The target was a DUF3445 domain-containing protein from Pseudomonadota, and the sequence used may represent a single domain of it.

Target sequence: MHAHICTVVEILHKALPDDLRATNPLPGMRPLADDQWLRVDDAYPAQMSYRRKLLRRRRDEVLWQSDVALEAIAELSDRVCEKLPSLGFSITSGAIVCPDGEAIERDADGPLAVLGQSIQEDICILQKDGDEHLLSAALLCFPASWTLAEKAGRPLSVIHAPVQGYTVDIAKRVQRMFNAVRPEQPLWRNNMLGYTDPDLFQPRAENDPARQADPVDVAPFVRAERQCILRLPKSDALVFTIHSYVVRAE

The binding site combined a helical stretch with neighbouring loops and a strand. The starting design was a 63-residue minibinder.

Starting sequence: MKPNLETLMKYAAKVEEEDDESFSRLFNIYVAEKDVEEELEKNPKLKKFYEKFKEWLKEEDKK

Co-folded model of the target and the binder:
């Protein structure tokens, strides 16, 4: 157990984007228009500085992959790199030059770690094993609290290996939705919750319920996630991307 | 209850394995906002599934 630390990491967006404010899609998934599963926004420099630090100093807490995911990771890396120039990146055979001016060497680390240094989105890769999709790789620099995962439900239950305990009914619905996702129609949804601690990095071991017990109606910060789900056509893997936002409550 | 994406997702836990493909087709019809009646006319197997779904909705309304 670590002592409760008084230092607060505060990386804020100026505002939530219009599609998260004007649209609160509950409870289902919505079609993702115009292939908008990656974004670069006002928090990009600060978030990426933090994500690169986490990958350097706390790698085993934010990055995990199984060998079964290698093909899916490579396919995802190709798909991201195809999209990045439209977002202000410059892509060469040797480097990804990011919008904050940082150059990330493509061969200096594995592809998922290179993506984690380049894009704001967390990534979960899920692959079929019998009747269900199981987590086979994850880049999770900005994990949400236990409370968010329990209340948001469904896709967040797969951030780690499936946990015994969510109902048979919920599990069946989630797996059927996963099976129905097609490469030509990615989906998205969002969640919003109140937080006293604005830190984007709140892993399970450091997310003691006491830290995250504050009621939503008195919380000084709103944390939102834009969650996208994509089907990769070659590997048939399912990719869950998470773009995190923290704003000061109004 | 009316047949739509939200009620289809409630029905999802009750769908038999033999109907997995039909469920996926209907799910994607709703997500893409396609004309449901038009799609059902093209696909008799899907239409049978849709009738099962509507029957289930009627039974749920009785509860």
């Amino acid at each position: 157990m670590h002592a409760h630390i008084c230092t607060v990491v505060e990386i804020l967006h100026k505002a939530l984007p219009d599609d998260l404010r004007a649209t609160n899609p509950l409870p289902g998934m919505r079609p993702l228009a115009d292939d908008q599963w990656l974004r670069v926004d006002d928090a990009y420099p600060a978030q990426m500085s933090y994500r690169r630090k986490l990958l350097r100093r706390r790698r085993d807490e934010v990055l995990w992959q199984s060998d079964v995911a290698l093909e899916a990771i490579a396919e995802l890396s190709d798909r991201v790199c195809e999209k990045l120039p439209s977002l202000g990146f410059s892509i060469t055979s040797g480097a990804i030059v990011c919008p904050d001016g940082e150059a990330i060497e493509r061969d200096a680390d594995g592809p998922l770690a290179v993506l984690g240094q380049s894009i704001q989105e967390d990534i979960c890769i899920l692959q079929k094993d019998g009747d269900e999709h199981l987590l086979s790789a994850a880049l999770l620099c900005f994990p949400a609290s236990w409370t968010l995962a329990e209340k948001a439900g469904r896709p967040l239950s797969v951030i780690h290996a499936p946990v015994q305990g969510y109902t048979v009914d919920i599990a069946k619905r989630v797996q059927r939705m996963f099976n129905a996702v097609r490469p030509e129609q990615p989906l998205w949804r969002n969640n919003m919750l109140g937080y006293t601690d604005p830190d984007l990095f709140q892993p399970r071991a450091e997310n003691d319920p006491a830290r995250q017990a504050d009621p939503v109606d008195v919380a000084p910060f709103v944390r939102a996630e834009r969650q996208c789900i994509l089907r990769l056509p070659k590997s048939d893997a399912l990719v869950f991307t998470i773009h995190s936002y923290v704003v000061r409550a109004e | 209850m009316k047949p739509n994406l939200e009620t289809l997702m409630k029905y999802a836990a009750k769908v038999e394995e033999e109907d997995d493909e039909s469920f996926s087709r209907l799910f994607n019809i709703y997500v893409a906002e396609k004309d449901v009646e038009e799609e059902l006319e093209k696909n008799p197997k899907l239409k049978k599934f849709y009738e099962k779904f509507k029957e289930w909705l009627k039974e749920e309304d009785k509860k």

The target's helix presented D169, K172, R173, R176, M177, N179 and A180, with R182, Q185 and L187 beyond it and target loop residues L26, M29, P31 and D131 also at the site. All structures and binding outcomes described here were computed, not measured.

Initially, binder M9, F27 and V31 covered the site's hydrophobic residues, while A12, V15, D20 and F23 surrounded target R176. Each candidate added two binder mutations to the best design so far, called the reference. Residues numbered above 63 always belong to the target.

## Candidate 1

The complex with the E17->N, V31->I variant was predicted to be tighter than that of the starting design. Binder I31 met target P31, Q185 and L187 as valine had, and its extra carbon may have filled this largely nonpolar patch better. N17, like the glutamate, only grazed R176. The contributions could not be separated, and both mutations entered the reference.

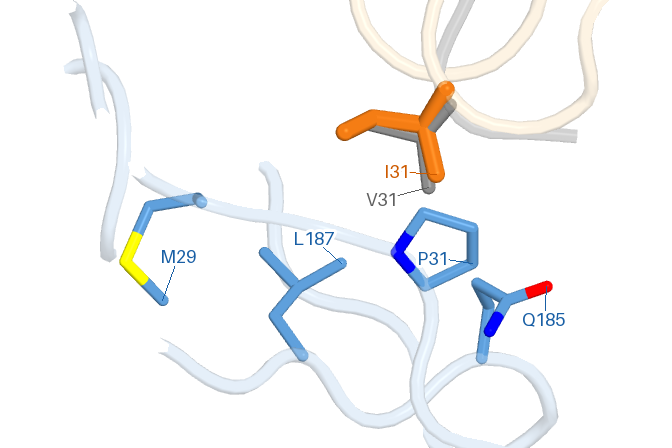
V31->I beside target M29, P31, Q185 and L187, with the old side chain gray, the new one orange and target residues blue. Here and below, any dashes link polar atoms that lie close in one sampled model; some don't hold up in repeat predictions, and the text doesn't count them.

## Candidate 2

The E16->L, F27->T variant showed essentially unchanged predicted binding, although in a different pose. Threonine retained only M177 of the phenylalanine's partners, losing A180 and L187. Binder L16 gained packing against target P31, L32 and A33, which perhaps compensated. The reference was kept.

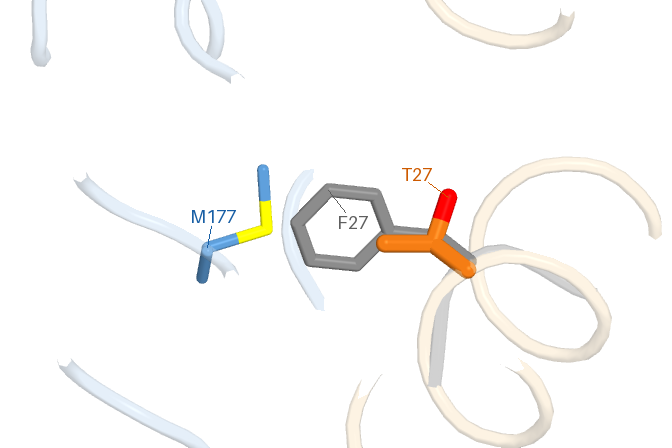
F27->T with target M177.

## Candidate 3

The computed outcome of E6->M with N28->W was a large loss, and no reliable pose emerged. Binder E6 had lacked a stable contact, but N28 had hydrogen-bonded to the backbone of A180, a bond that a bulky indole was unlikely to reproduce.

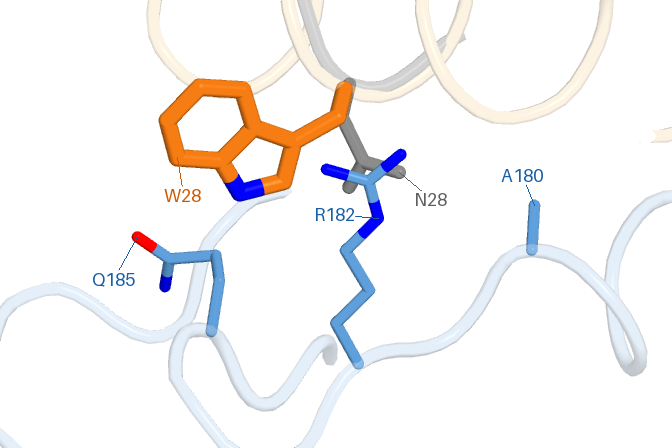
N28->W with target A180, R182 and Q185.

## Candidate 4

With A12->D and F27->M, predicted binding fell sharply. The binder could not be placed with confidence. A12 had fitted against R173 and R176, where a carboxylate may have lacked room, and flexible methionine may have replaced the F27 ring poorly.

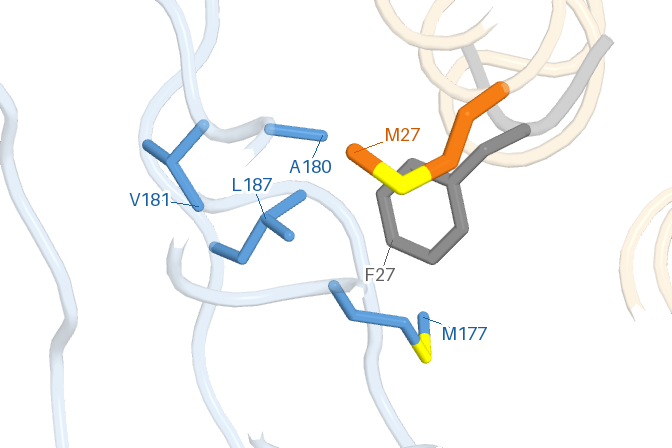
F27->M with target M177, A180, V181 and L187.

## Candidate 5

The K10->R, F23->L variant was modelled as binding far less tightly than the reference, and its position was uncertain. Binder K10 had only brushed R173, whereas F23 had lain against R176. Aromatic rings pair well with arginine, an advantage that leucine would have forfeited.

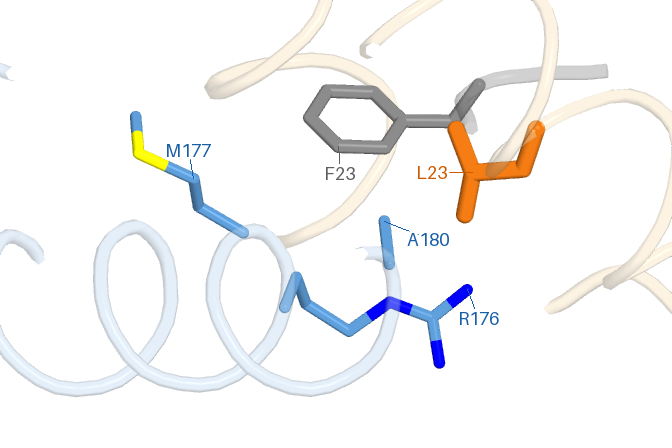
F23->L with target R176, M177 and A180.

## Candidate 6

The L5->I, A32->D variant showed improved predicted binding. Binder A32 had made no lasting contact, but aspartate formed a salt bridge with R182, and N28 gained a hydrogen bond to the same arginine. These additions plausibly outweighed the lost contacts of binder L5 with target M29 and of binder I31 with Q185. Both mutations were carried forward.

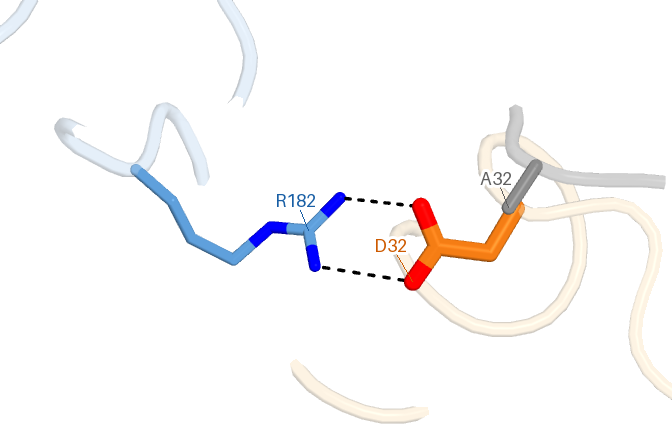
A32->D with target R182.

## Candidate 7

For F23->I with D32->T, the predicted result was a large loss. Binder I23 still touched R176, but without an aromatic face, and T32 exchanged the R182 salt bridge for packing on Q185. Contacts also shifted along binder residues 9 to 16, so both arginine sites may have suffered.

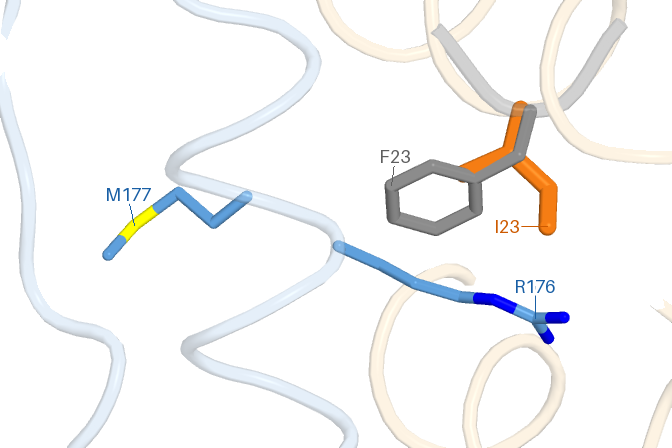
F23->I with target R176 and M177.

## Candidate 8

Computed binding dropped steeply with A12->M and D32->S, and no dependable pose was found. Methionine may have crowded the space that binder A12 occupied against R173 and R176, while serine lacked the charge to pair with R182.

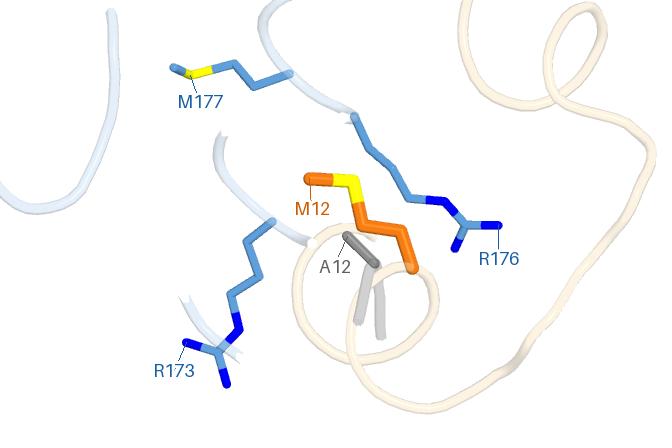
A12->M with target R173, R176 and M177.

## Candidate 9

The complex with the D20->P, Y30->F variant was predicted to be much weaker. The binder moved, and P20 met target P31 instead of forming the aspartate's salt bridge with R176. Proline may also have distorted the second helix. Neither residue at binder position 30 made steady contact.

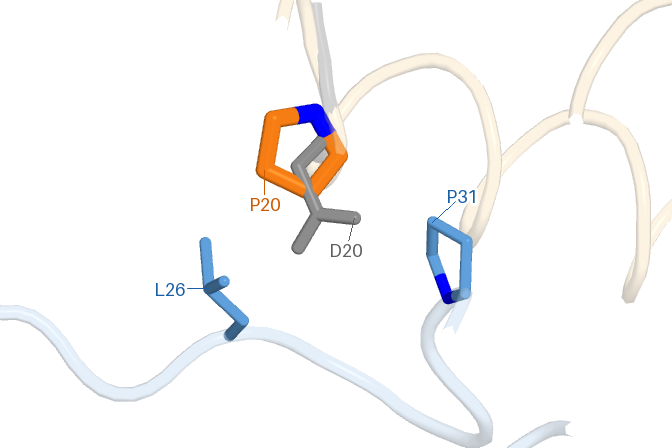
D20->P with target L26 and P31.

## Candidate 10

The A13->V, F23->S variant showed greatly reduced predicted binding and had no well-defined pose. Serine removed the ring that had covered R176, and branched valine may have fitted poorly where binder A13 had rested against D169.

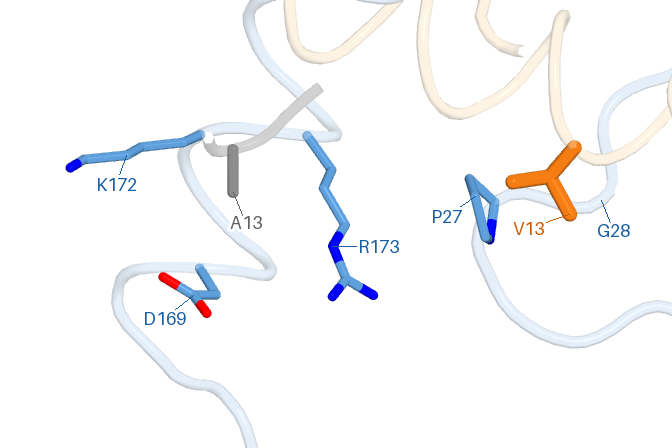
A13->V with target P27, G28, D169, K172 and R173.

## Candidate 11

The modelled effect of V15->I with F27->E was a severe loss. In the altered pose, I15 lacked the valine's packing and backbone hydrogen bond with R176, and E27 merely skimmed Y166 and R173. A charge was probably ill suited to the nonpolar surface of M177, A180 and L187.

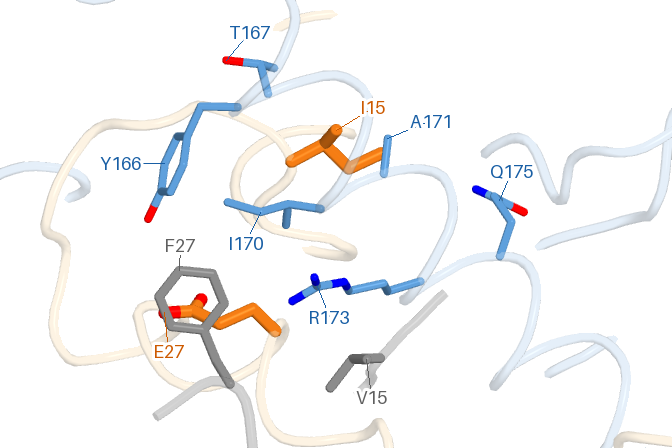
F27->E and V15->I with target Y166, T167, I170, A171, R173 and Q175.

## Candidate 12

With A12->D and F23->D, predicted binding went down markedly. Both original residues had packed on R176, yet neither aspartate paired with it. The binder relocated, leaving D12 against V174 and D23 without a regular partner. Opposite charge apparently could not substitute for fit.

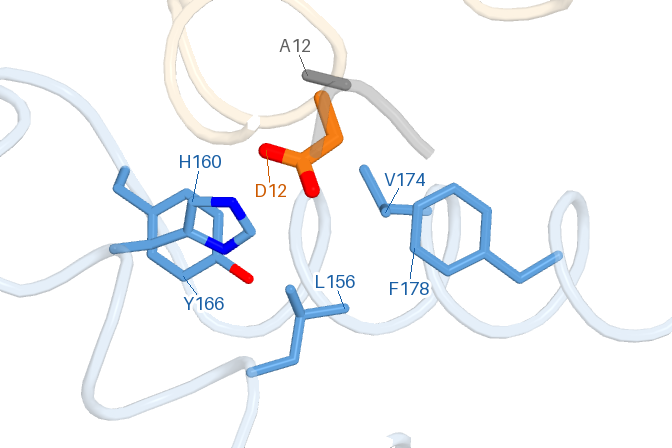
A12->D with target L156, H160, Y166, V174 and F178.

## Candidate 13

The E16->V, F23->L variant was expected to bind far less tightly than the reference. Its pose changed, with L23 on target P31 instead of R176, and V16 lost the glutamate's marginal contact with R176. This second large loss involving F23->L, with a different partner mutation, suggested that the ring mattered.

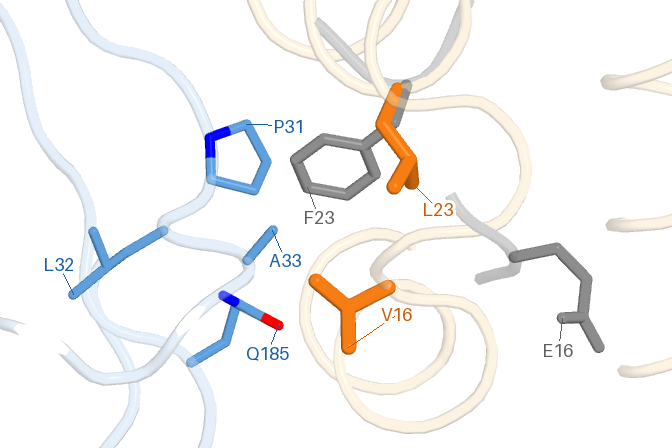
F23->L and E16->V with target P31, L32, A33 and Q185.

## Candidate 14

The D20->L, S24->I variant showed much poorer computed binding, with no trustworthy placement. Leucine could not maintain the salt bridge with R176, and isoleucine may have been too large where binder S24 had approached A180.

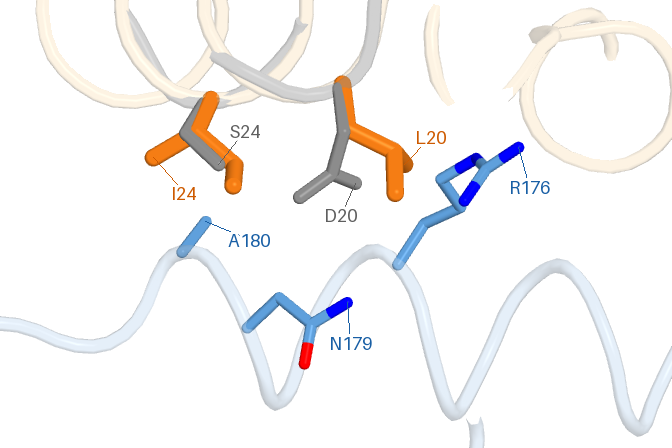
S24->I and D20->L with target R176, N179 and A180.

## Candidate 15

The predicted consequence of N28->L with D32->E was a large loss. Leucine still packed on R182 but lacked the asparagine's hydrogen bonds to it and to A180. Glutamate, though equally charged, lay against Q185 without forming the salt bridge. Binder M9 and I31 also lost M177 and L187, respectively, and new contacts between D20 and N179 apparently did not compensate.

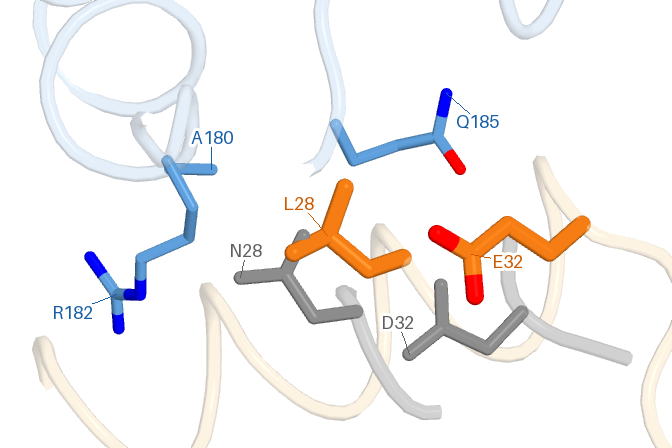
N28->L and D32->E with target A180, R182 and Q185.

## Candidate 16

Predicted binding rose with I5->L and V15->F. The restored leucine again grazed target M29. Binder F15 kept the valine's backbone hydrogen bond and packing with R176, while A12 no longer packed on that arginine. A broader, aromatic surface may have suited R176, although the contacts alone did not explain the gain. This candidate became the reference.

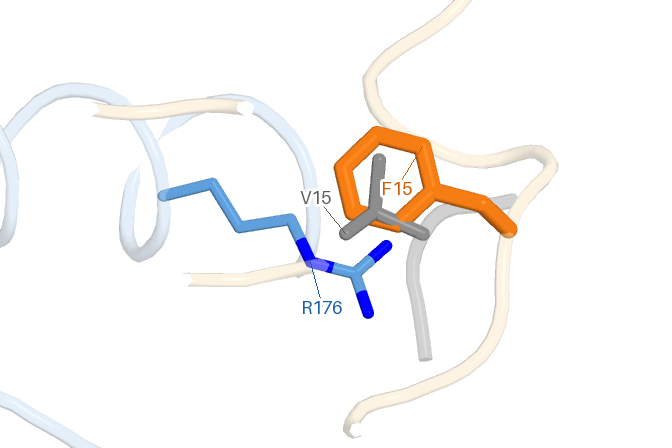
V15->F with target R176.

## Candidate 17

The complex with the F15->Y, D32->Y variant was computed to be far weaker. Binder Y15 preserved the contacts with R176. Y32 packed on target P31 and Q185 and hydrogen-bonded to the backbone of Q185 and P186, but R182 lost its salt bridge and its bond to N28. R182 also lay near the binder's like-charged R25, making this region the likelier cause.

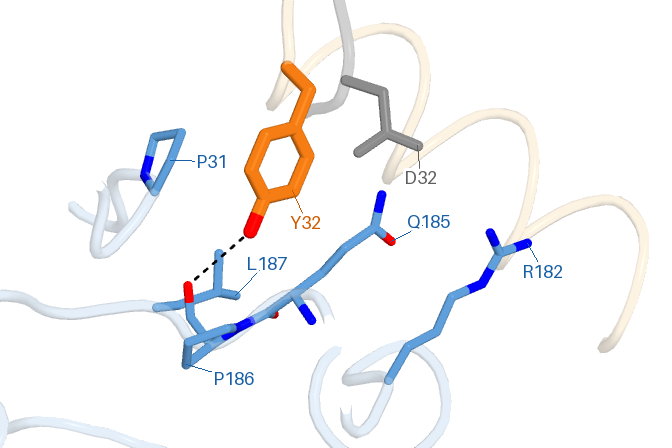
D32->Y with target P31, R182, Q185, P186 and L187.

## Candidate 18

The M9->D, D20->E variant showed reduced predicted binding. Binder E20 retained the salt bridge with R176 and added packing. D9 gained a salt bridge and a backbone hydrogen bond with R173 but gave up the methionine's packing on R173 and M177, which may have been worth more.

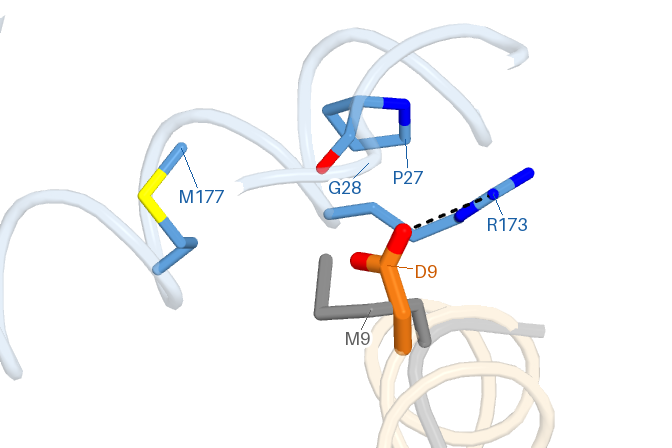
M9->D with target P27, G28, R173 and M177.

## Final design and site preferences

Candidate 16 was the best overall, with a confidently modelled interface and predicted binding far better than at the start. It retained V15->F, E17->N, V31->I and A32->D.

Final sequence: MKPNLETLMKYAAKFENEDDESFSRLFNIYIDEKDVEEELEKNPKLKKFYEKFKEWLKEEDKK

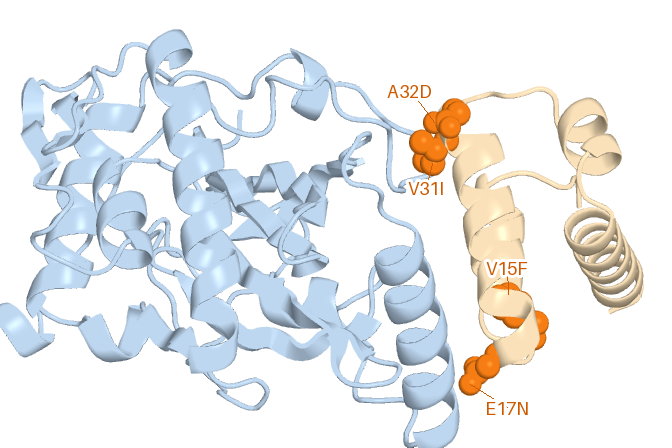
The final complex, with the target pale blue, the binder pale orange and side chains that differ from the start as orange spheres.

Because mutations came in pairs, preferences at single positions remained inferences. The predictions favored surrounding target R176 with aromatic rings at binder positions 15 and 23, a carboxylate at 20, and hydrogen bonds from N17 and the backbone of residues 12 and 15. At R182 they favored a short acid at 32 together with N28, which also bonded to the backbone of A180. The nonpolar surface of target M177, A180, L187 and P31 was best served by binder M9, F27 and I31, although threonine at 27 was tolerated alongside L16 in another pose. At the edges, binder K14 paired with D169 and E6 packed on target L26.

The predictions disfavored variants that enlarged the small binder residues at 12, 13 or 24, removed the ring at 23, or gave up the polar contacts at 20, 28 or 32. Despite the site's many arginines, acids fared poorly in place of packing residues at 9, 12, 23 and 27. Added negative charge was favored only at position 32, where it reached an arginine without replacing a side chain that already packed on the target.